The target is a polymerase nucleotidyl transferase domain-containing protein from Chloroflexota.

Target sequence: MTRAELSPAEAAALQAYVHALHARYGARLHDVVLFGSRARGEVHPNSDVDVLVILERPSAQELSEVRGLAFDIWLAYGVLLSIRAMSLAGWQALAAQQSLFYRHVLRDGISLLLLQPSHEGGSPQISP

Starting minibinder sequence: SREALRELREAFRKFRRTGDKEYAKFALRANFKGHIKQVKRFLDYYEDQEKVRKFKKIFEEVFGL

The two are predicted to dock like this:
Amino acid sequence: MTRAELSPAEAAALQAYVHALHARYGARLHDVVLFGSRARGEVHPNSDVDVLVILERPSAQELSEVRGLAFDIWLAYGVLLSIRAMSLAGWQALAAQQSLFYRHVLRDGISLLLLQPSHEGGSPQISP
Amino acid sequence: SREALRELREAFRKFRRTGDKEYAKFALRANFKGHIKQVKRFLDYYEDQEKVRKFKKIFEEVFGL
């Protein structure tokens, strides 16, 4: 996790997004993972800030709310987050299939829950 | 383009703050004629958000969509 390159604005936006997700979903928020070029430290001016959100048993409305919170972050911070939202069951299915996406996230992903200013540290949750 | 999205953000923020539909129409006509497909794609992505739908309707009215 040592190679992520985020501007101060991007870091602030991600912190606010994770806080909003945690406030809304609590313990059902399984993980929030930065992936893609930002997580690898390969930054170009047009690179997306790619974020995976994993919820336990989300409704369709809750997956929509995950996107809506990212829209609010864009309005507040001017930072556009590219959101991939899925259920924990969906994530586990990708792991079972050893999908290319799963492998890329496992290799490069940085859990943003572990980076929260929390008094209770936790193990990375993206490993099976 | 990032520039179009920055202008859209400013227009959206002012509309959300004021509720001024005539300002929103003016801003959309002035700034986005060359970016209609990009802006449409962005607004469609968030069309399930109630807070976006009113602005999206104004956009569609302005550009005949």

All structures and binding outcomes here are computed predictions, with no experimental measurements behind them.

Trial 1 mutates the binder's Tyr46 to His, in helix 3. Swapped into the starting design, this change severely impairs predicted binding. Tyr46 lies against the target's Arg67 and Phe71, whereas the histidine variant cannot be placed reliably on the target. The smaller, more polar ring may cover this patch poorly. The starting design remains the template, the best design so far.

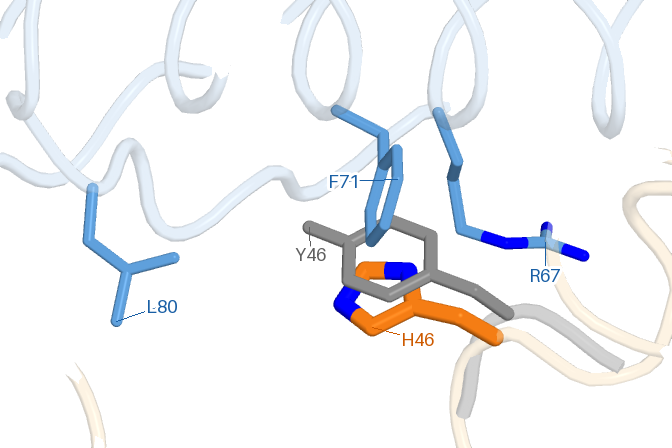
Tyr46 to His, with the old side chain in gray, the new one in orange, and the target's Arg67, Phe71 and Leu80 in blue. Throughout, dashed lines are the polar contacts of just the one model drawn; the text follows the consensus of the predictions, so the two can differ.

Trial 2 mutates the binder's Asp48 to Val, in the loop between helices 3 and 4, and the prediction points to an affinity gain. Aspartate forms a hydrogen bond with the target's Ser64 and a salt bridge with its Arg67; valine simply rests against Ser64. The binder's Gln49 meanwhile shifts a backbone-directed hydrogen bond from the target's Ser64 to Gly68. Perhaps the loop seats better, enough to outweigh the lost polar contacts. This variant becomes the template.

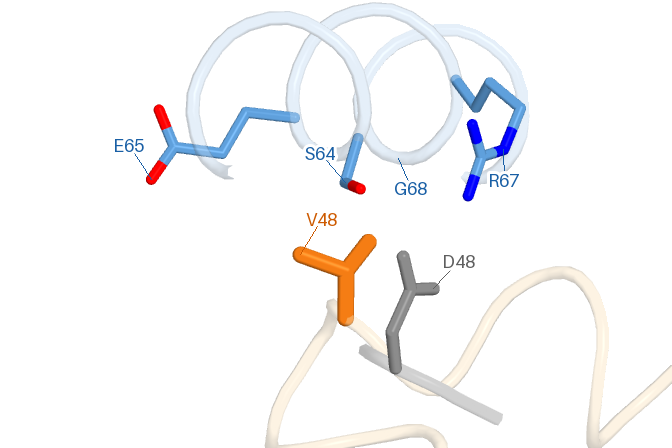
Asp48 to Val, with the target's Ser64, Glu65, Arg67 and Gly68.

Trial 3 mutates Phe12 to Ile, in the binder's helix 1. The variant is predicted to bind about as well as the template. Phenylalanine touches the target's Phe71 and Leu75, and isoleucine touches Trp74 and Leu75. One hydrophobic contact appears to substitute for another, so an aromatic ring seems unnecessary here. The mutation is not kept.

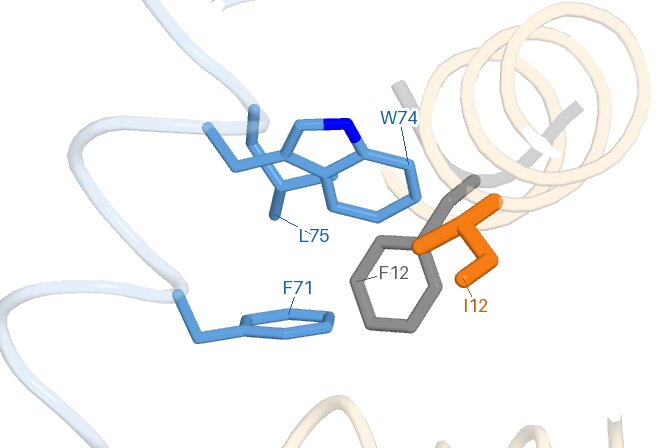
Phe12 to Ile, with the target's Phe71, Trp74 and Leu75.

Trial 4 mutates Val52 to Ala, in the binder's helix 4. The computed verdict is strongly destabilizing for binding. Both side chains reach the target's Phe71. Elsewhere, the binder's Arg9 loses its hydrogen bond to the target's Ala76 backbone, while its Arg2 gains polar contacts. These shifts do not readily explain so large a loss. The template keeps Val52.

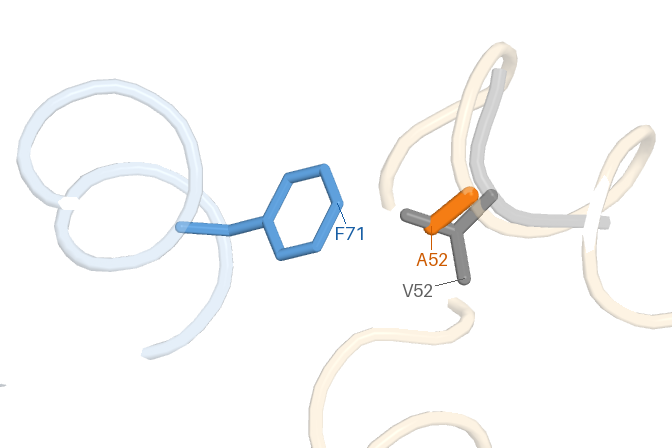
Val52 to Ala, with the target's Phe71.

Trial 5 combines Leu5 to Met, Arg9 to Lys and Val52 to Ile, which are predicted to leave the binder holding the target much less tightly. No dependable complex emerges. In the template, Leu5 only grazes the target, but Arg9 hydrogen-bonds to the backbone of the target's Trp74, Leu75 and Ala76. Lysine keeps the charge without arginine's broad array of hydrogen-bond donors, and isoleucine adds bulk beside the target's Phe71. Either could contribute, but the effects cannot be separated. None of the mutations is kept.

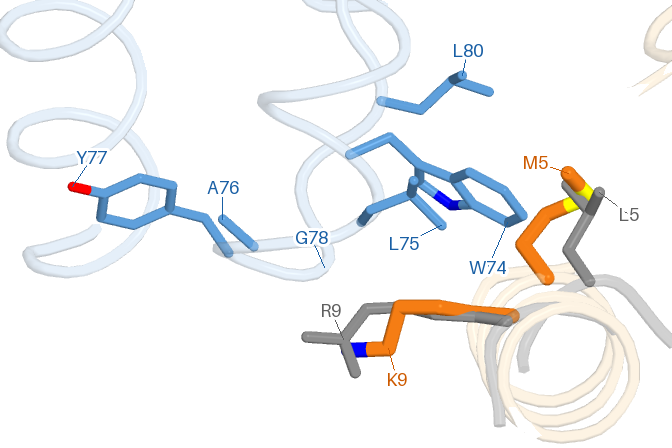
Arg9 to Lys and Leu5 to Met, with the target's Trp74 through Gly78 and Leu80.

Trial 6 introduces Arg16 to Tyr, Phe42 to Ile and Val48 to Pro. Swapped into the template, they sharply impair predicted binding, and the model finds no convincing arrangement for the pair. The binder's Arg16 has only a marginal contact with the target's Leu75, but Phe42, in helix 3, nestles against the target's Phe71, Trp74 and Leu80. Isoleucine may fill that space poorly, and proline may distort the loop, though neither is tested alone. The template stands.

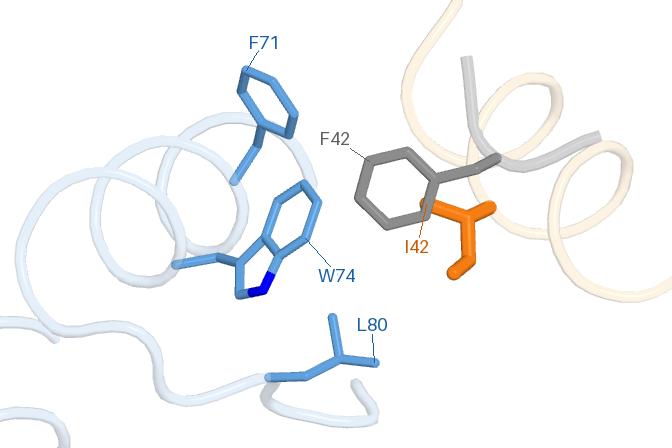
Phe42 to Ile, with the target's Phe71, Trp74 and Leu80.

Trial 7 makes Arg13 to His, Phe42 to Met and Tyr46 to Leu. The prediction flags a large affinity loss, again without a reliable complex. The set replaces an arginine that hydrogen-bonds to the target's Leu75 backbone, along with the helix 3 rings that meet the target's Phe71 and Leu80. Hydrophobic character may be insufficient without the flat shape of those rings, but no single mutation can be blamed. All are discarded.

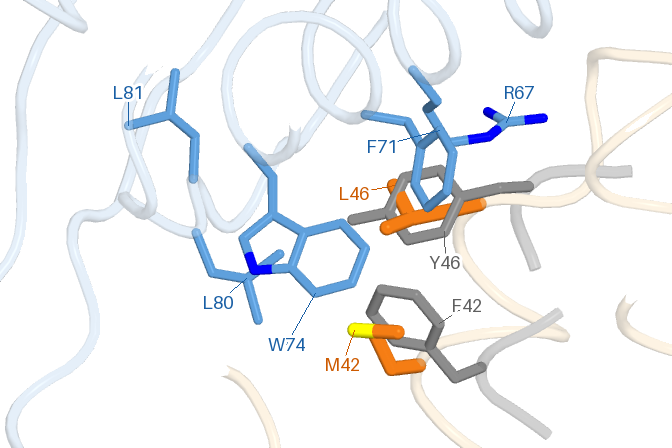
Tyr46 to Leu and Phe42 to Met, with the target's Arg67, Phe71, Trp74, Leu80 and Leu81.

Trial 8 mutates the binder's Tyr46 to Trp. The variant is expected to bind far less avidly than the template. Tryptophan retains tyrosine's contacts with the target's Arg67, Phe71 and Leu80 and also reaches Ala70. However, the binder's Tyr45 loses touch with the target's Arg67, and Val48 with Ser64. The larger ring may push its neighbors out of place. Taken with the histidine result, this suggests a site closely suited to tyrosine, which stays.

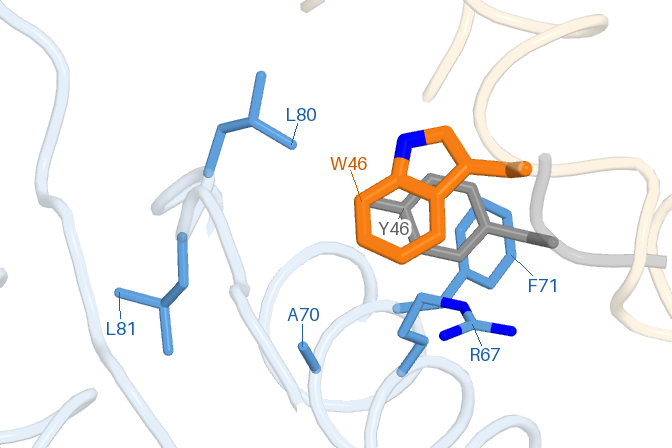
Tyr46 to Trp, with the target's Arg67, Ala70, Phe71, Leu80 and Leu81.

Trial 9 mutates the binder's loop residue Gln49 to Thr, and is computed to be strongly destabilizing for binding. Glutamine lies over the target's Gly68 and hydrogen-bonds to its backbone and to Asp72. Threonine makes no lasting contact. It is polar too, but is probably too short to reach these partners. The template is unchanged.

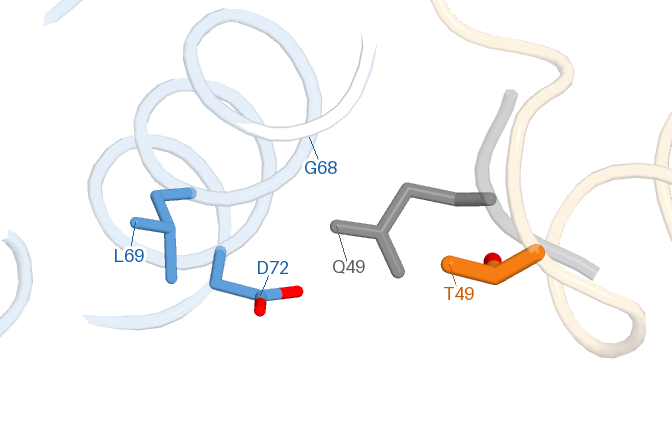
Gln49 to Thr, with the target's Gly68, Leu69 and Asp72.

Trial 10 combines Arg9 to Glu, Phe42 to Lys and Val48 to Met. Together they are predicted to weaken binding greatly, and no trustworthy complex emerges. Glutamate cannot donate the hydrogen bonds that Arg9 offers the target's backbone, while lysine brings a charge to the hydrophobic patch of the target's Phe71, Trp74 and Leu80. Both are plausible causes, and the role of Met48 is unknown. The set is dropped.

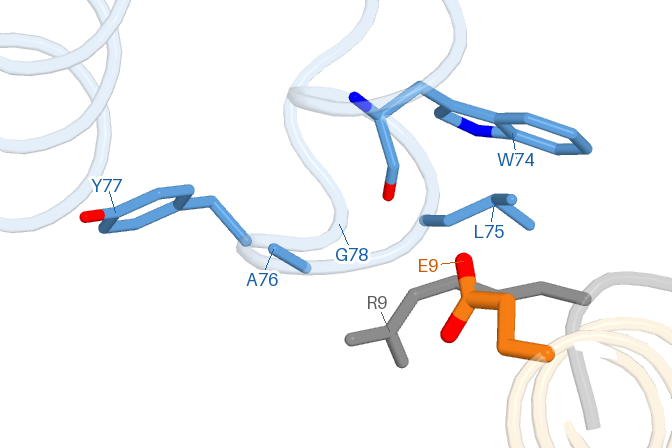
Arg9 to Glu, with the target's Trp74 through Gly78.

Trial 11 mutates the binder's Phe12 to Leu. In the template, this change impairs predicted binding. Leucine keeps contact with the target's Phe71 and adds Trp74, but gives up Leu75, which both phenylalanine and isoleucine reach. The binder's Arg9 also loses its bond to the target's Ala76, and new contacts from Arg16 evidently do not compensate. Side-chain shape, and perhaps contact with Leu75, seems to matter here. Phe12 stays.

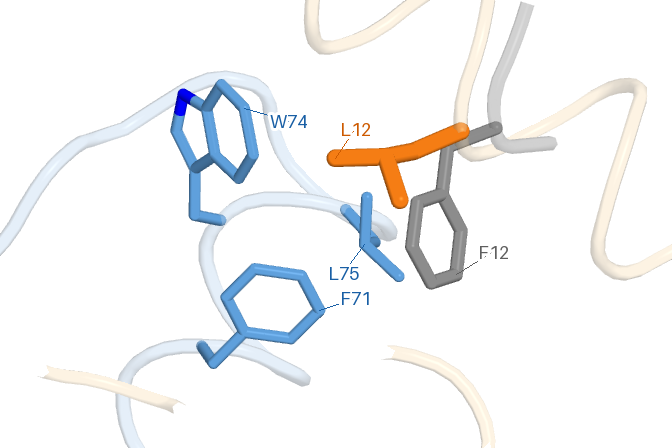
Phe12 to Leu, with the target's Phe71, Trp74 and Leu75.

Trial 12 introduces Ala11 to Leu, Val48 to Gly and Gln49 to Arg, and the prediction suggests little or no change in affinity. The binder's position 11 has no steady target contact either way, and glycine all but loses valine's contact with the target's Ser64. Arg49 preserves the interactions with the target's Gly68 and forms a salt bridge with Asp72, but also approaches the target's positively charged Arg24. Gains and losses may cancel. The template is retained.

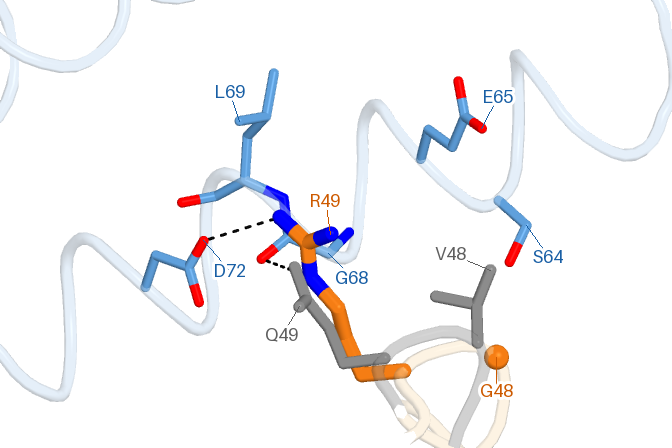
Gln49 to Arg and Val48 to Gly, with the target's Ser64, Glu65, Gly68, Leu69 and Asp72.

Trial 13 mutates the binder's Val48 to Leu. This variant is predicted to bind less avidly than the template. Leucine still meets the target's Ser64, but the neighboring Gln49 loses its hydrogen bond to the target's Gly68 backbone. That bond appeared when valine replaced aspartate, so position 48 may act partly by positioning the loop. Val48 is kept.

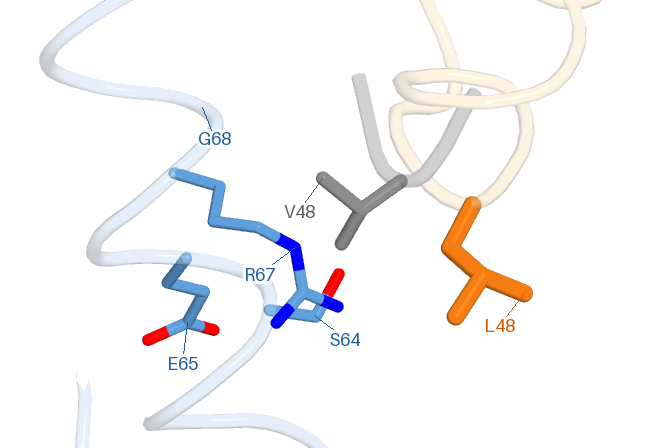
Val48 to Leu, with the target's Ser64, Glu65, Arg67 and Gly68.

Trial 14 combines Phe12 to Ile, Gln38 to Leu and Gln49 to Arg. The computed verdict is stabilizing for binding. Ile12 now touches the target's Trp74 as well as Phe71 and Leu75. Arg49 keeps glutamine's hold on the target's Gly68 and forms salt bridges with Glu65 and Asp72, although Arg24 is still close. Position 38, in helix 3, makes no steady target contact before or after. Ile12 alone was neutral, as was the earlier set containing Arg49, so the gain belongs to the combination, which becomes the template.

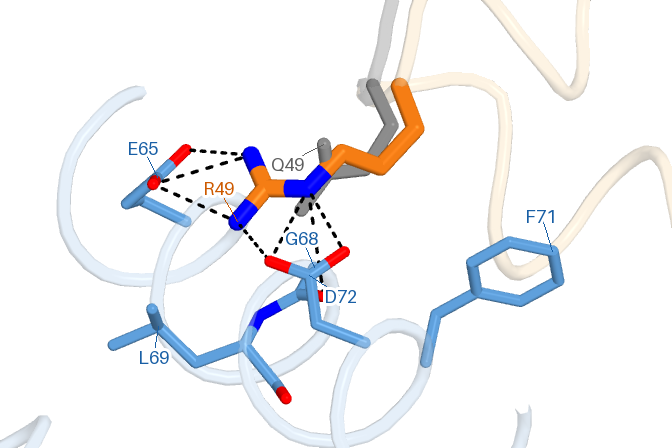
Gln49 to Arg, with the target's Glu65, Gly68, Leu69, Phe71 and Asp72.

Trial 15 mutates Phe26 to Ala, in the binder's helix 2, which is expected to leave it binding less tightly. Neither side chain has a steady target contact, yet the binder's Arg49 loses its salt bridge to the target's Glu65. The effect is presumably indirect: the large ring may support the fold that presents the binding residues. Phe26 stays.

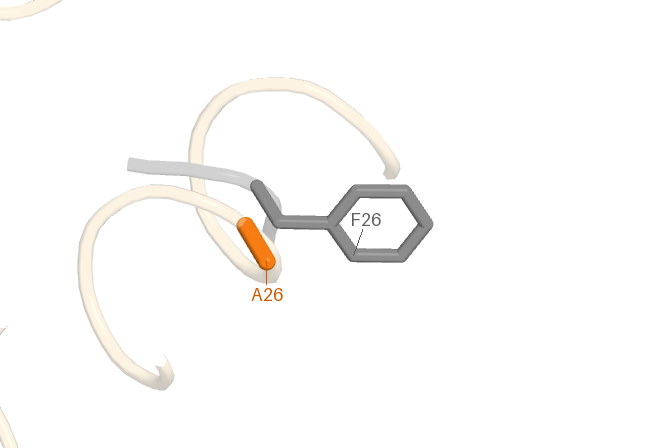
Phe26 to Ala, with no target residue near enough to be drawn.

Trial 16 mutates the binder's Val52 to Ala. Swapped into the present template, the change boosts predicted binding, the reverse of trial 4. Alanine still touches the target's Phe71. The binder's Tyr46 leaves the target's Arg67 for Gly68 and Leu80, and Lys51 gains contact with Leu75, while Tyr45 and Val48 lose their contacts with the target's Arg67 and Ser64. The smaller side chain may permit a different seating that pays off only alongside the trial 14 mutations. This variant becomes the template.

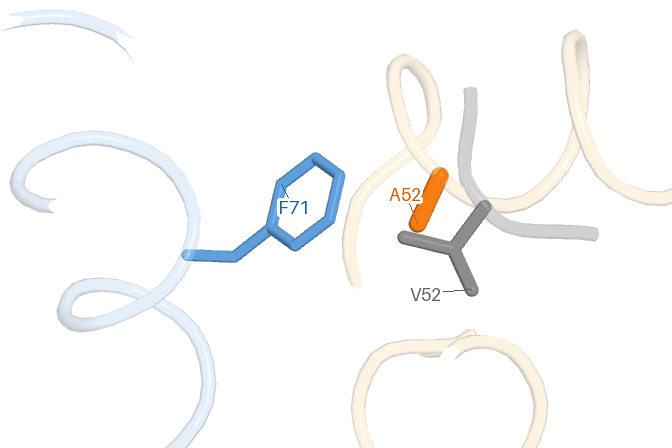
Val52 to Ala, with the target's Phe71.

Trial 17 mutates Arg2 to Tyr, at the start of the binder's helix 1. The prediction indicates essentially unchanged affinity. Arginine hydrogen-bonds to the backbone of the target's Asn46 and forms a salt bridge with the target's Asp48, whereas tyrosine has no persistent contact. These peripheral interactions seem to add little, perhaps because water competes for them. Arg2 is retained.

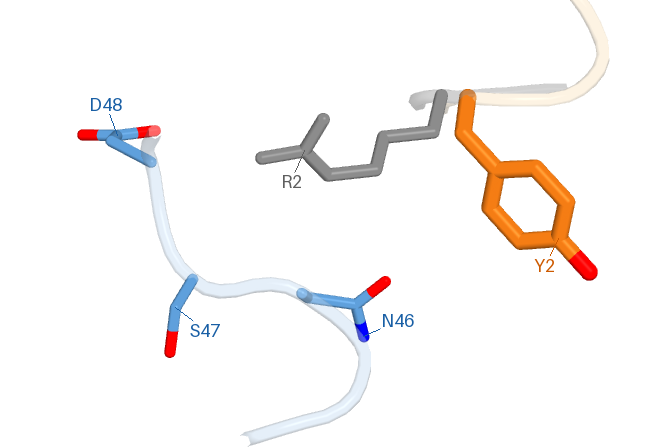
Arg2 to Tyr, with the target's Asn46, Ser47 and Asp48.

Trial 18 mutates the binder's Ala52 to Leu. The variant is expected to bind far less avidly than the template. Leucine also touches the target's Phe71, but the binder's Lys51 loses that ring, and Tyr46 shifts from the target's Gly68 back to Arg67. The added bulk appears to undo the seating that alanine allows in this template. Ala52 stays.

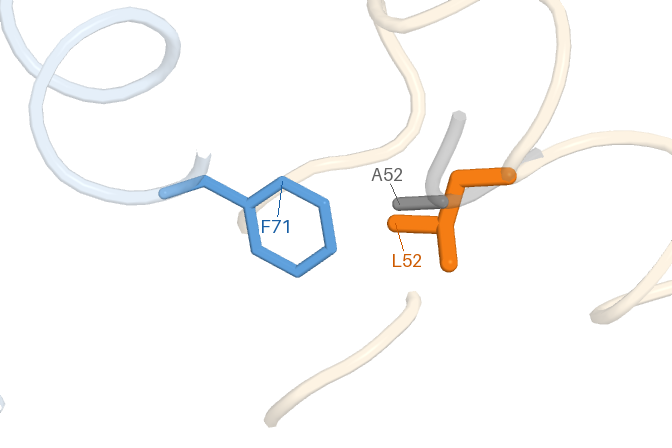
Ala52 to Leu, with the target's Phe71.

The best design overall is the trial 16 variant, carrying Phe12 to Ile, Gln38 to Leu, Asp48 to Val, Gln49 to Arg and Val52 to Ala. It is predicted to bind far better than the starting design, with a confidently modelled interface.

Final sequence: SREALRELREAIRKFRRTGDKEYAKFALRANFKGHIKLVKRFLDYYEVREKARKFKKIFEEVFGL

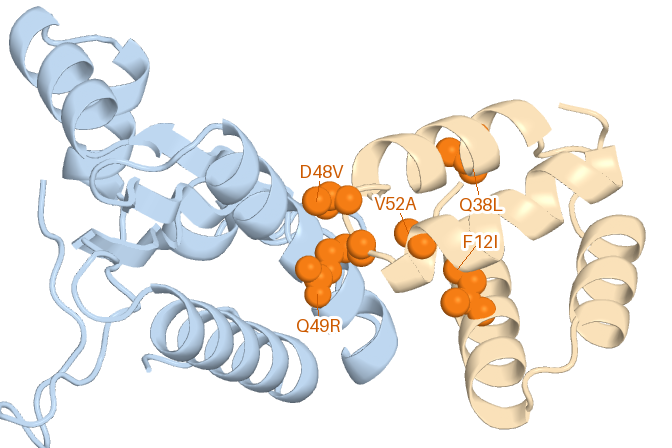
The whole final complex, with the target in pale blue, the binder in pale orange and the side chains that differ from the start as orange spheres.

The predictions favor a binder that closely covers the target's hydrophobic Phe71, Trp74, Leu75 and Leu80. The binder's Leu8, Ile12, Phe42 and Tyr46 do much of this work. Position 46 prefers tyrosine to histidine or tryptophan, and position 12 accepts isoleucine or phenylalanine more readily than leucine. Phe42 looks worth preserving, as do Arg9 and Arg13, which hydrogen-bond to the target's backbone around Leu75, although these were changed only in combinations.

Beside this patch, the predictions favor a long hydrogen-bond donor at binder position 49, glutamine or arginine, that crosses the target's Gly68 to reach Asp72, which the binder's Lys51 also engages. Valine suits position 48 better than aspartate or leucine. Position 52 depends on its surroundings, preferring valine in the earlier template and alanine in the later one. The changes to avoid are shortening residue 49, enlarging residue 46 or 52, and stripping away Phe26, which appears to matter without touching the target.